Engineer: The target is a bacterial DUF5679 domain-containing protein: MIKKILAPVQAWILLQGKCVGCGRNLSGAKKVEISGSLQKVICRCSRIYVFDKRRGRYHRATFEEAGYGKN
The starting antibody Fv, numbered sequentially along each chain, is: VH: QVQLVESGGGVVQPGRSLRLSCAASGFTFSSYTMHWVRQAPGKGLEWVAIISYDGSYKYYADSVKGRFTISRDNSKNTLHLQMNSLRAEDTAIYYCARNLRDDDPYLIFGTIAVWGQGTTVTVSS VL: QSVLTQPPSVSEAPRQRVTISCSGSSSDIEDTSINWYQQFPGKAPKLLIYYDDQRPSGVSDRFSGSKSGTSASLAISGLQSEDEAYYYCAANLPLLLRHVFGGGTKLTVL

A model of the two together, with the target as the first chain:
């Protein structure tokens, strides 16, 4: 219930280029090149995103994209 | 209201095993990353292990890797630490700990915020 | 290897202000959030500051955090005898798949 209502707000925050947790601008966050036009973006609060330079958009990193190997 | 209660500490000989448990209450246990942190007598805090909300991702300090296994049972609201091949330097108070935020299952390495009171492990001959 | 360095001890008179430093590499300090913990002898740690400068609900505004370059600081104003404790900084290191604590600082209120 609450996640359904909050998901549009979190998507809107991320469209503004901000961390969904701490609100910091992701443009200033640590970046690590993945491949092609993709960057891993690490917010200081430890949330991890992927930035697609071609589309100019962020998405929340999957665990695989974040570099967390499955155990 | 939020409580973390560790148990299973004791005195054991080097090379033996112990299993620590942490009973959680007052929050939705299955939504949180959990940690073990230890403190040797008269020493500082040392992070030991972390487990994601669903148990799928586990990481360890180099000092315990291969000897300790973190696990969780979300149906019983319990966190565990299986400690094998114990050494004298594993002597410490072991704390169960929880992340700050409850609505983000993707945040593994978030801030450690809530602590239990600890259980003491002594490894001596 | 990640290391957060704190002075072993600091002291100050009652009602004064003290700062406790935490230094390290840019990847351990500059690129991360620093958290601060208070620990009384025989007790569990308690979170004082997270995300460099945020206070949890219930933590006095006498405690403040800051970060500049590769150094973070905890400041305690209006020192009281009950502030006498150990203080630890910590970093969340998702790229290294770990957490790290500083060695701790004993605060003595004179």
């Amino acid at each position: 219930m609450i996640k359904k209502i909050l998901a549009p707000v979190q998507a809107w925050i991320l469209l503004q280029g901000k961390c969904v947790g701490c609100g910091r601008n992701l443009s200033g966050a640590k970046k690590v090149e993945i491949s092609g036009s993709l960057q891993k973006v690490i917010c200081r609060c430890s949330r991890i995103y992927v930035f697609d330079k071609r589309r100019g958009r962020y998405h929340r990193a999957t665990f695989e994209e974040a570099g967390y190997g499955k155990n | 209201q939020v409580q973390l209660v560790e148990s299973g500490g004791g005195v054991v000989q080097p090379g033996r095993s112990l299993r620590l448990s942490c009973a959680a209450s007052g929050f939705t246990f299955s939504s949180y990353t959990m940690h073990w942190v230890r403190q040797a007598p008269g020493k500082g805090l040392e992070w030991v292990a972390i487990i994601s909300y669903d148990g799928s991702y586990k990481y360890y300090a180099d000092s315990v890797k291969g000897r300790f296994t973190i696990s969780r049972d979300n149906s019983k609201n319990t966190l565990h630490l299986q400690m094998n091949s114990l050494r004298a330097e594993d002597t410490a108070i072991y704390y169960c700990a929880r992340n700050l935020r409850d609505d983000d299952p993707y945040l593994i390495f978030g801030t450690i915020a809530v602590w239990g009171q600890g259980t003491t492990v002594t490894v001596s001959s | 290897q990640s290391v957060l360095t704190q002075p072993p001890s600091v002291s100050e008179a009652p009602r004064q202000r003290v700062t406790i430093s935490c230094s390290g590499s840019s990847s351990d300090i500059e690129d991360t959030s620093i958290n601060w913990y208070q620990q009384f002898p025989g007790k569990a740690p308690k979170l004082l500051i997270y995300y460099d400068d945020q206070r949890p609900s219930g933590v006095s505004d006498r405690f403040s955090g800051s970060k500049s370059g590769t150094s973070a600081s905890l400041a305690i104003s209006g020192l009281q005898s009950e502030d006498e404790a150990y203080y630890y900084c910590a970093a969340n290191l998702p790229l290294l798949l770990r957490h790290v604590f500083g060695g701790g600082t004993k605060l003595t209120v004179l």

Analyst: All structures and binding changes here come from a model's predictions of each variant's interface, not from measurement.

Engineer: What does VH D104L/L107Y do? In CDR-H3, D104 forms salt bridges with target R47 and R60, and L107 rests against S46 and R47.

Analyst: Predicted affinity decreases. Y107 keeps those contacts and hydrogen-bonds to the target's C45 backbone, but L104 has no steady partner. Losing the salt bridges is a likely cost, though the two substitutions aren't separated.

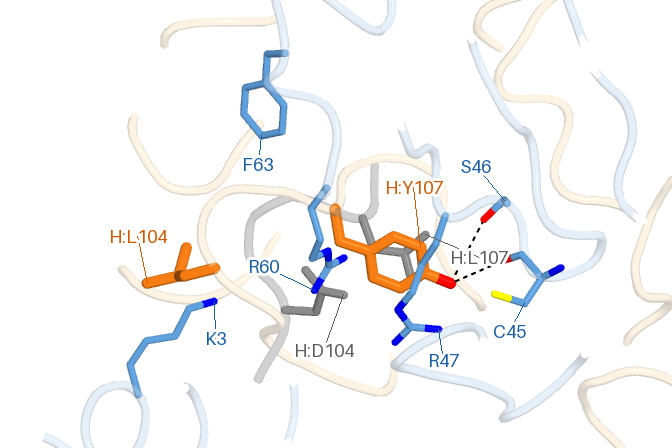
VH D104L/L107Y, with old side chains gray, new ones orange, and target residues including R47 and R60 blue. Here and below, any dashes link polar atoms that lie close in one sampled model; the description keeps to bonds found in a majority of the models.

Engineer: VL Y51, in CDR-L2, touches target C22 and C45 and makes a backbone hydrogen bond to R24. What about Y51D?

Analyst: It ranks about level, so the starting design remains the incumbent. D51 gains a salt bridge to R24 while VL D52 loses its own, suggesting that one acid merely replaces another.

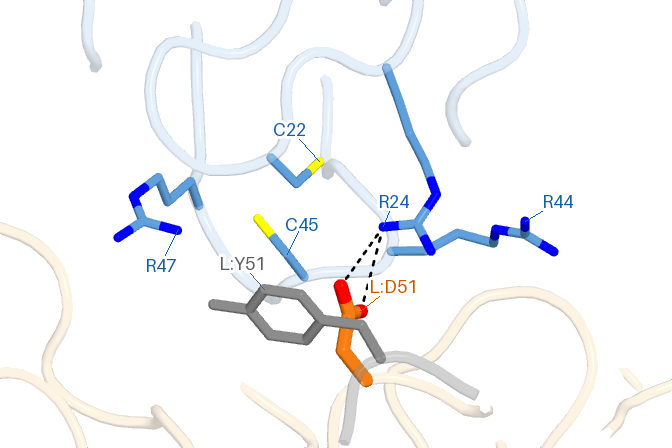
VL Y51D beside target C22, R24 and C45.

Engineer: And VL L97M, where the CDR-L3 leucine lies against target Y68?

Analyst: Predicted affinity holds steady, and leucine stays. Methionine also meets Y68, so either hydrophobic side chain seems adequate.

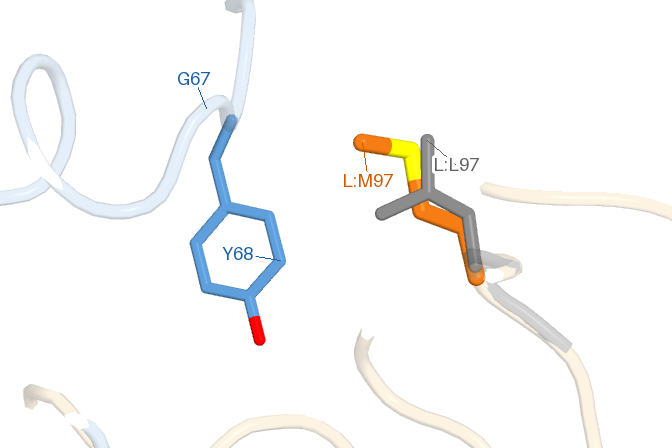
VL L97M near target G67 and Y68.

Engineer: In CDR-L1, VL T32 grazes target R44, while S33 hydrogen-bonds to R44's backbone through both its backbone and side chain. How does T32V/S33G fare?

Analyst: It ranks higher and becomes the incumbent. V32 remains peripheral, and G33 keeps the backbone bond. VL D52 switches its salt bridge from target R24 to R44, and VL D53 takes up R24. Pairing both arginines may explain the gain.

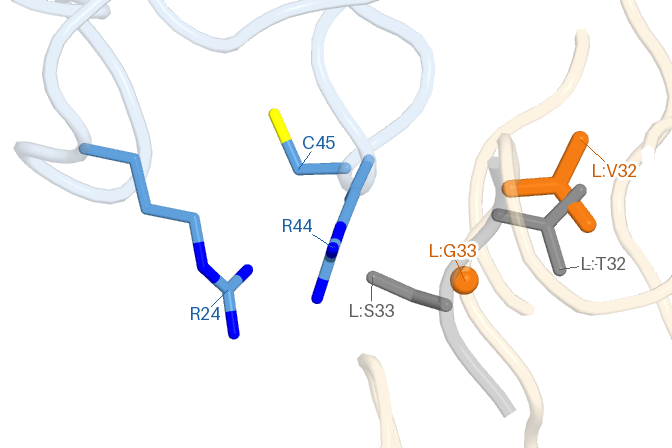
VL T32V/S33G with target R24, R44 and C45.

Engineer: VH Y57, in CDR-H2, contacts target F63, Y68, G69 and K70, and VH D102, in CDR-H3, pairs with R47. What happens with Y57F/D102R?

Analyst: Predicted affinity decreases sharply. F57 retains only F63 and Y68, R102 has no stable contact, and VH Y59 loses its hydrogen bond to the target's G69 backbone. The missing hydroxyl, the charge reversal near an arginine, or both could be responsible.

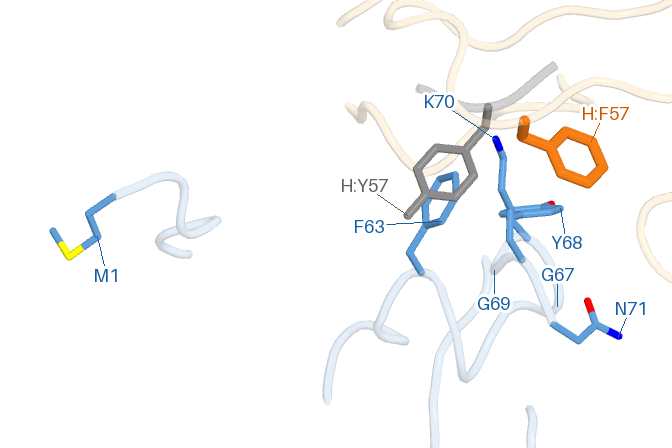
VH Y57F among target F63, Y68, G69 and K70.

Engineer: What about VH S56G? That CDR-H2 serine has no steady target contact in the incumbent.

Analyst: The ranking is essentially unchanged, so serine stays. Glycine finds no lasting partner either.

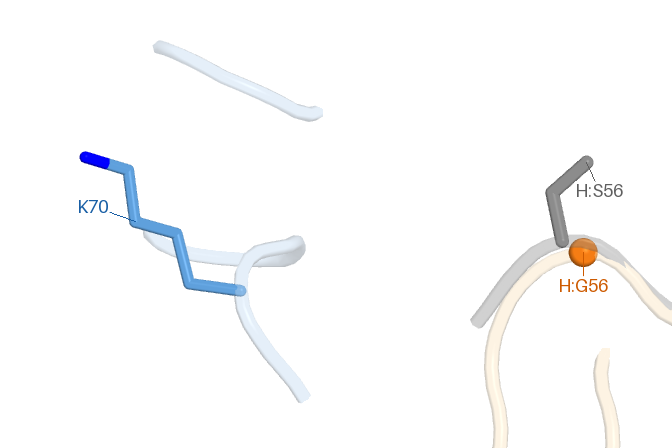
VH S56G near target K70.

Engineer: Suppose the tyrosine lying across target F63, Y68, G69 and K70 becomes arginine, VH Y57R?

Analyst: That is predicted to strengthen binding, and it is carried forward. Arginine keeps those contacts, adding a salt bridge to target E64 and a hydrogen bond to Y68's backbone. Its long stem apparently preserves the packing while its charged tip gains partners, despite the like charge of nearby K70.

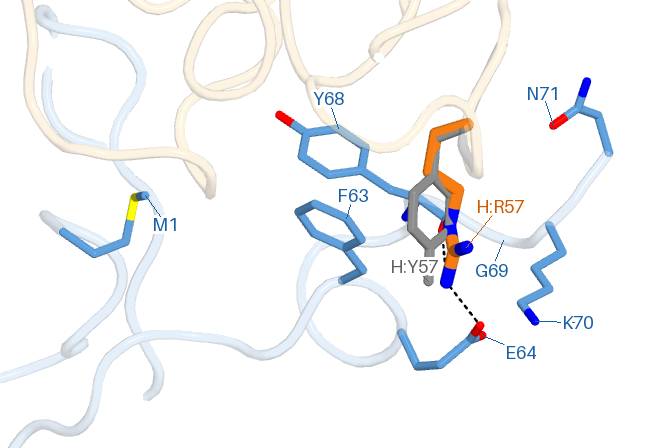
VH Y57R with target F63, E64, Y68 and K70.

Engineer: VL V32 only brushes target R44. What does reverting it with V32T do?

Analyst: Predicted affinity barely moves, and valine is retained. Threonine is just as peripheral, which points to S33G as the useful half of the earlier pair.

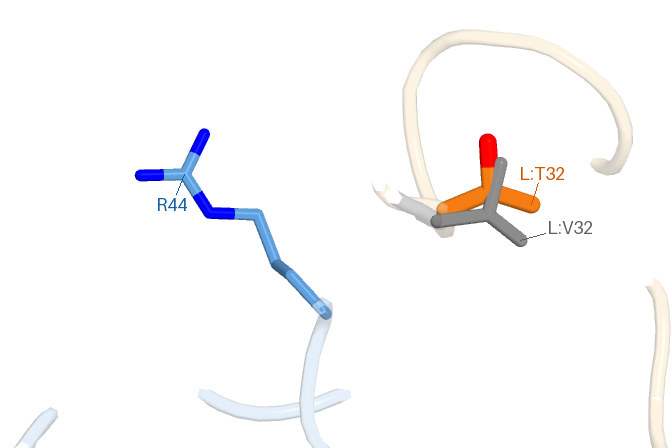
VL V32T beside target R44.

Engineer: VH I108, in CDR-H3, sits against target F63 and Y68. How does I108T compare?

Analyst: It ranks far lower. Threonine reaches Y68 but loses F63, and is probably too small and polar for this aromatic patch.

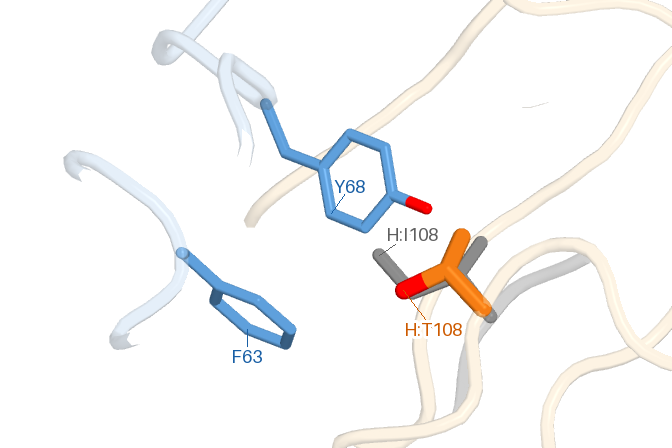
VH I108T with target F63 and Y68.

Engineer: In the same loop, VH Y106 touches target F63. What about Y106F?

Analyst: There is little predicted difference, and tyrosine stays. Phenylalanine keeps the F63 contact, so the hydroxyl looks dispensable.

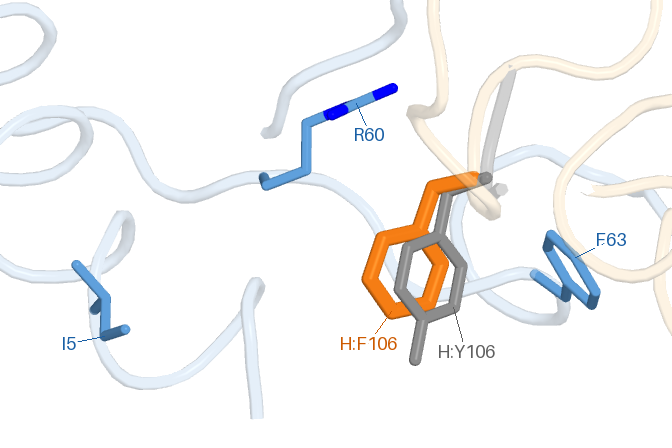
VH Y106F near target I5, R60 and F63.

Engineer: VL G33 bonds backbone to backbone with target R44. What follows from G33A?

Analyst: It is predicted to weaken binding. The backbone bond survives, and although VH K58 loses its packing against target N71, the local contacts don't explain the drop.

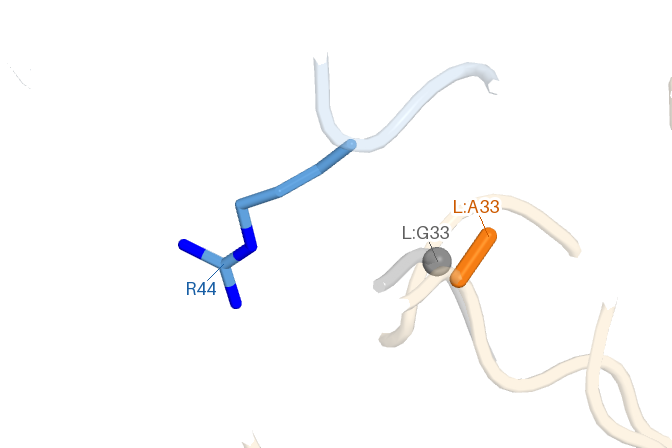
VL G33A beside target R44.

Engineer: And VL G33Y, at that same backbone contact with R44?

Analyst: It ranks alongside the incumbent, which keeps glycine. Tyrosine preserves the bond and lies against target C22, R44 and C45, while VL D52 loses its bridge to R44. New packing may offset that loss, so this position doesn't simply demand the smallest residue.

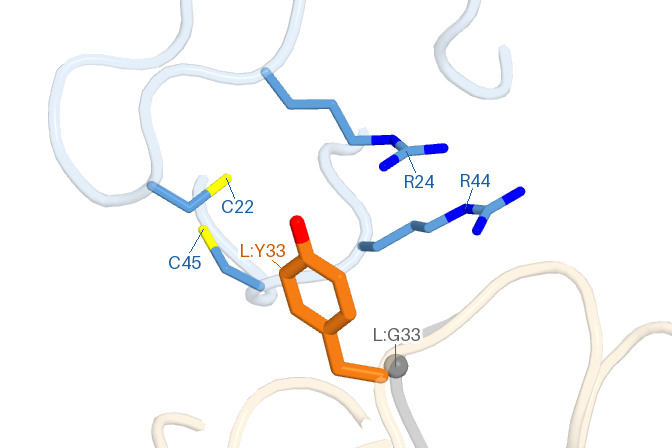
VL G33Y among target C22, R44 and C45.

Engineer: VL N92, in CDR-L3, has only a glancing contact with target S46. What does N92G change?

Analyst: Predicted affinity is much the same, and asparagine stays. Glycine also skims S46, and new contacts elsewhere, including VL D52 with target R24, bring no net gain.

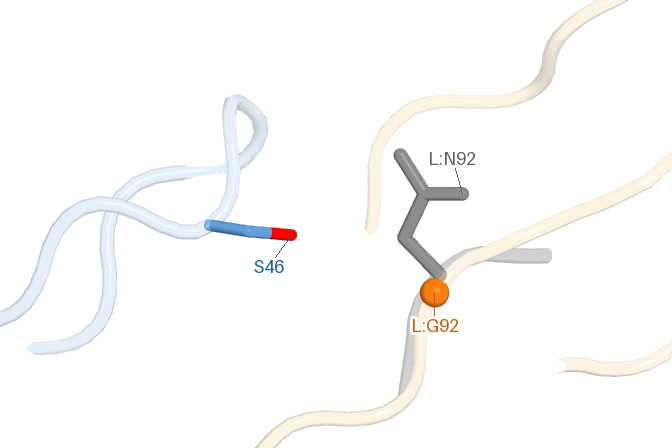
VL N92G near target S46.

Engineer: How about VH L107K, replacing the leucine against target S46 and R47?

Analyst: This variant ranks lower. Lysine keeps both contacts and hydrogen-bonds to the target's C45 backbone, but puts positive charge beside R47. Repulsion plausibly outweighs the added bond.

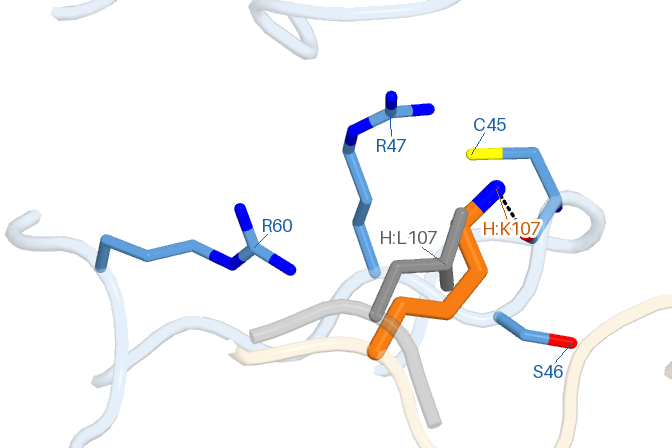
VH L107K with target C45, S46 and R47.

Engineer: What if the isoleucine against target F63 and Y68 becomes phenylalanine, VH I108F?

Analyst: Predicted affinity increases, making this the incumbent. F108 contacts both rings, while VH Y106 shifts from target F63 to R60 and T62. A larger aromatic surface probably fills the patch better, consistent with threonine's poor showing.

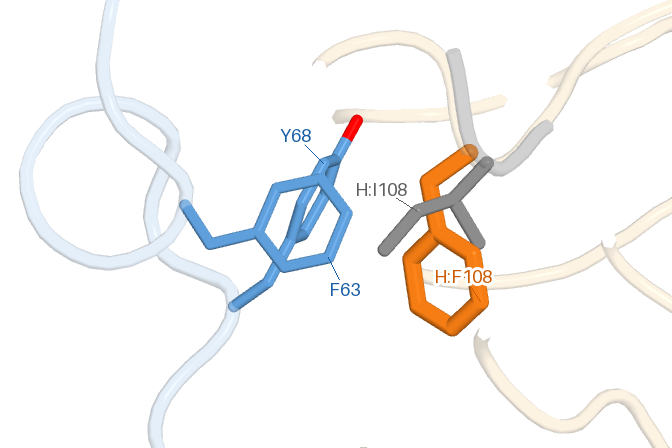
VH I108F with target F63 and Y68.

Engineer: With VH Y106 now against target R60 and T62, what does Y106E do?

Analyst: The ranking hardly shifts, so tyrosine remains. Glutamate only skirts target R60, A61 and F63, suggesting that the ring's packing is not essential.

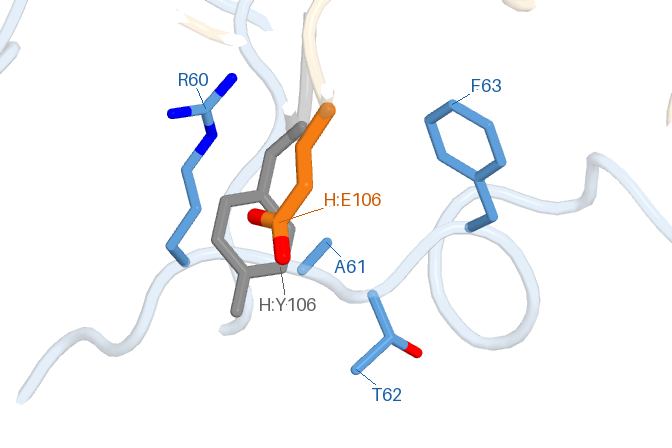
VH Y106E near target R60, A61, T62 and F63.

Engineer: And VH L107D/VL L97N? The first leucine contacts target S46 and R47, the second Y68.

Analyst: The pair is predicted to weaken binding. D107 gains a salt bridge to R47 but loses S46, and N97 scarcely reaches Y68. VL D53 also loses its bridge to target R24. Reduced hydrophobic packing may outweigh the new charge pair, but neither substitution can be singled out.

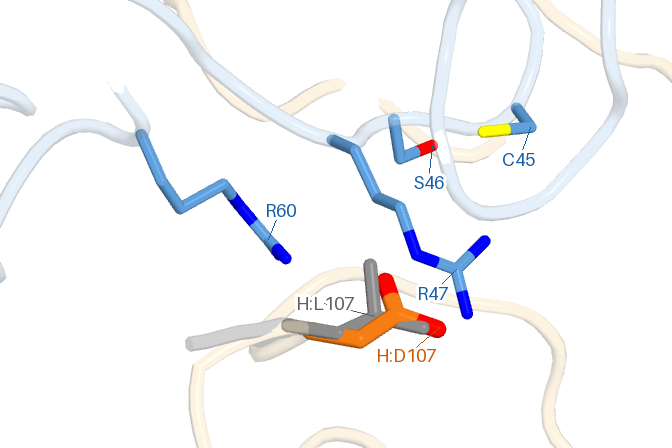
VH L107D beside target S46, R47 and R60.

Engineer: Which design comes out best overall?

Analyst: The one carrying VH Y57R/I108F and VL T32V/S33G ranks far higher than the start, with a confidently predicted interface. Its sequence is: VH: QVQLVESGGGVVQPGRSLRLSCAASGFTFSSYTMHWVRQAPGKGLEWVAIISYDGSRKYYADSVKGRFTISRDNSKNTLHLQMNSLRAEDTAIYYCARNLRDDDPYLFFGTIAVWGQGTTVTVSS VL: QSVLTQPPSVSEAPRQRVTISCSGSSSDIEDVGINWYQQFPGKAPKLLIYYDDQRPSGVSDRFSGSKSGTSASLAISGLQSEDEAYYYCAANLPLLLRHVFGGGTKLTVL

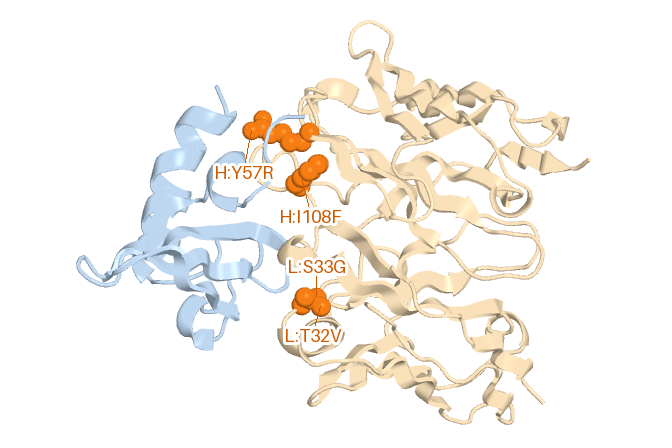
The final complex, with the target pale blue, the binder pale orange and side chains that differ from the start as orange spheres.

Engineer: So what does this target want from a binder?

Analyst: The predictions favor covering target F63 and Y68 with a large hydrophobic residue at VH 108, phenylalanine being the best tried, and leucine or methionine at VL 97 against Y68. Arginine suits VH 57, where it can cover the same patch and reach target E64.

They also favor acids facing the target's arginines: VH D102 and D104 at R47 and R60, and VL D52 and D53 at R44 and R24, although no variant isolates their contributions. Leucine is preferred at VH 107. Glycine suits VL 33, with tyrosine comparable, while VH 56, VH 106 and VL 32 tolerate the substitutions tried.

The predictions argue against a small polar residue at VH 108, positive charge at VH 107 and alanine at VL 33. They also caution against giving up packing for a salt bridge: the new bridge at VH 57 comes with the existing packing intact.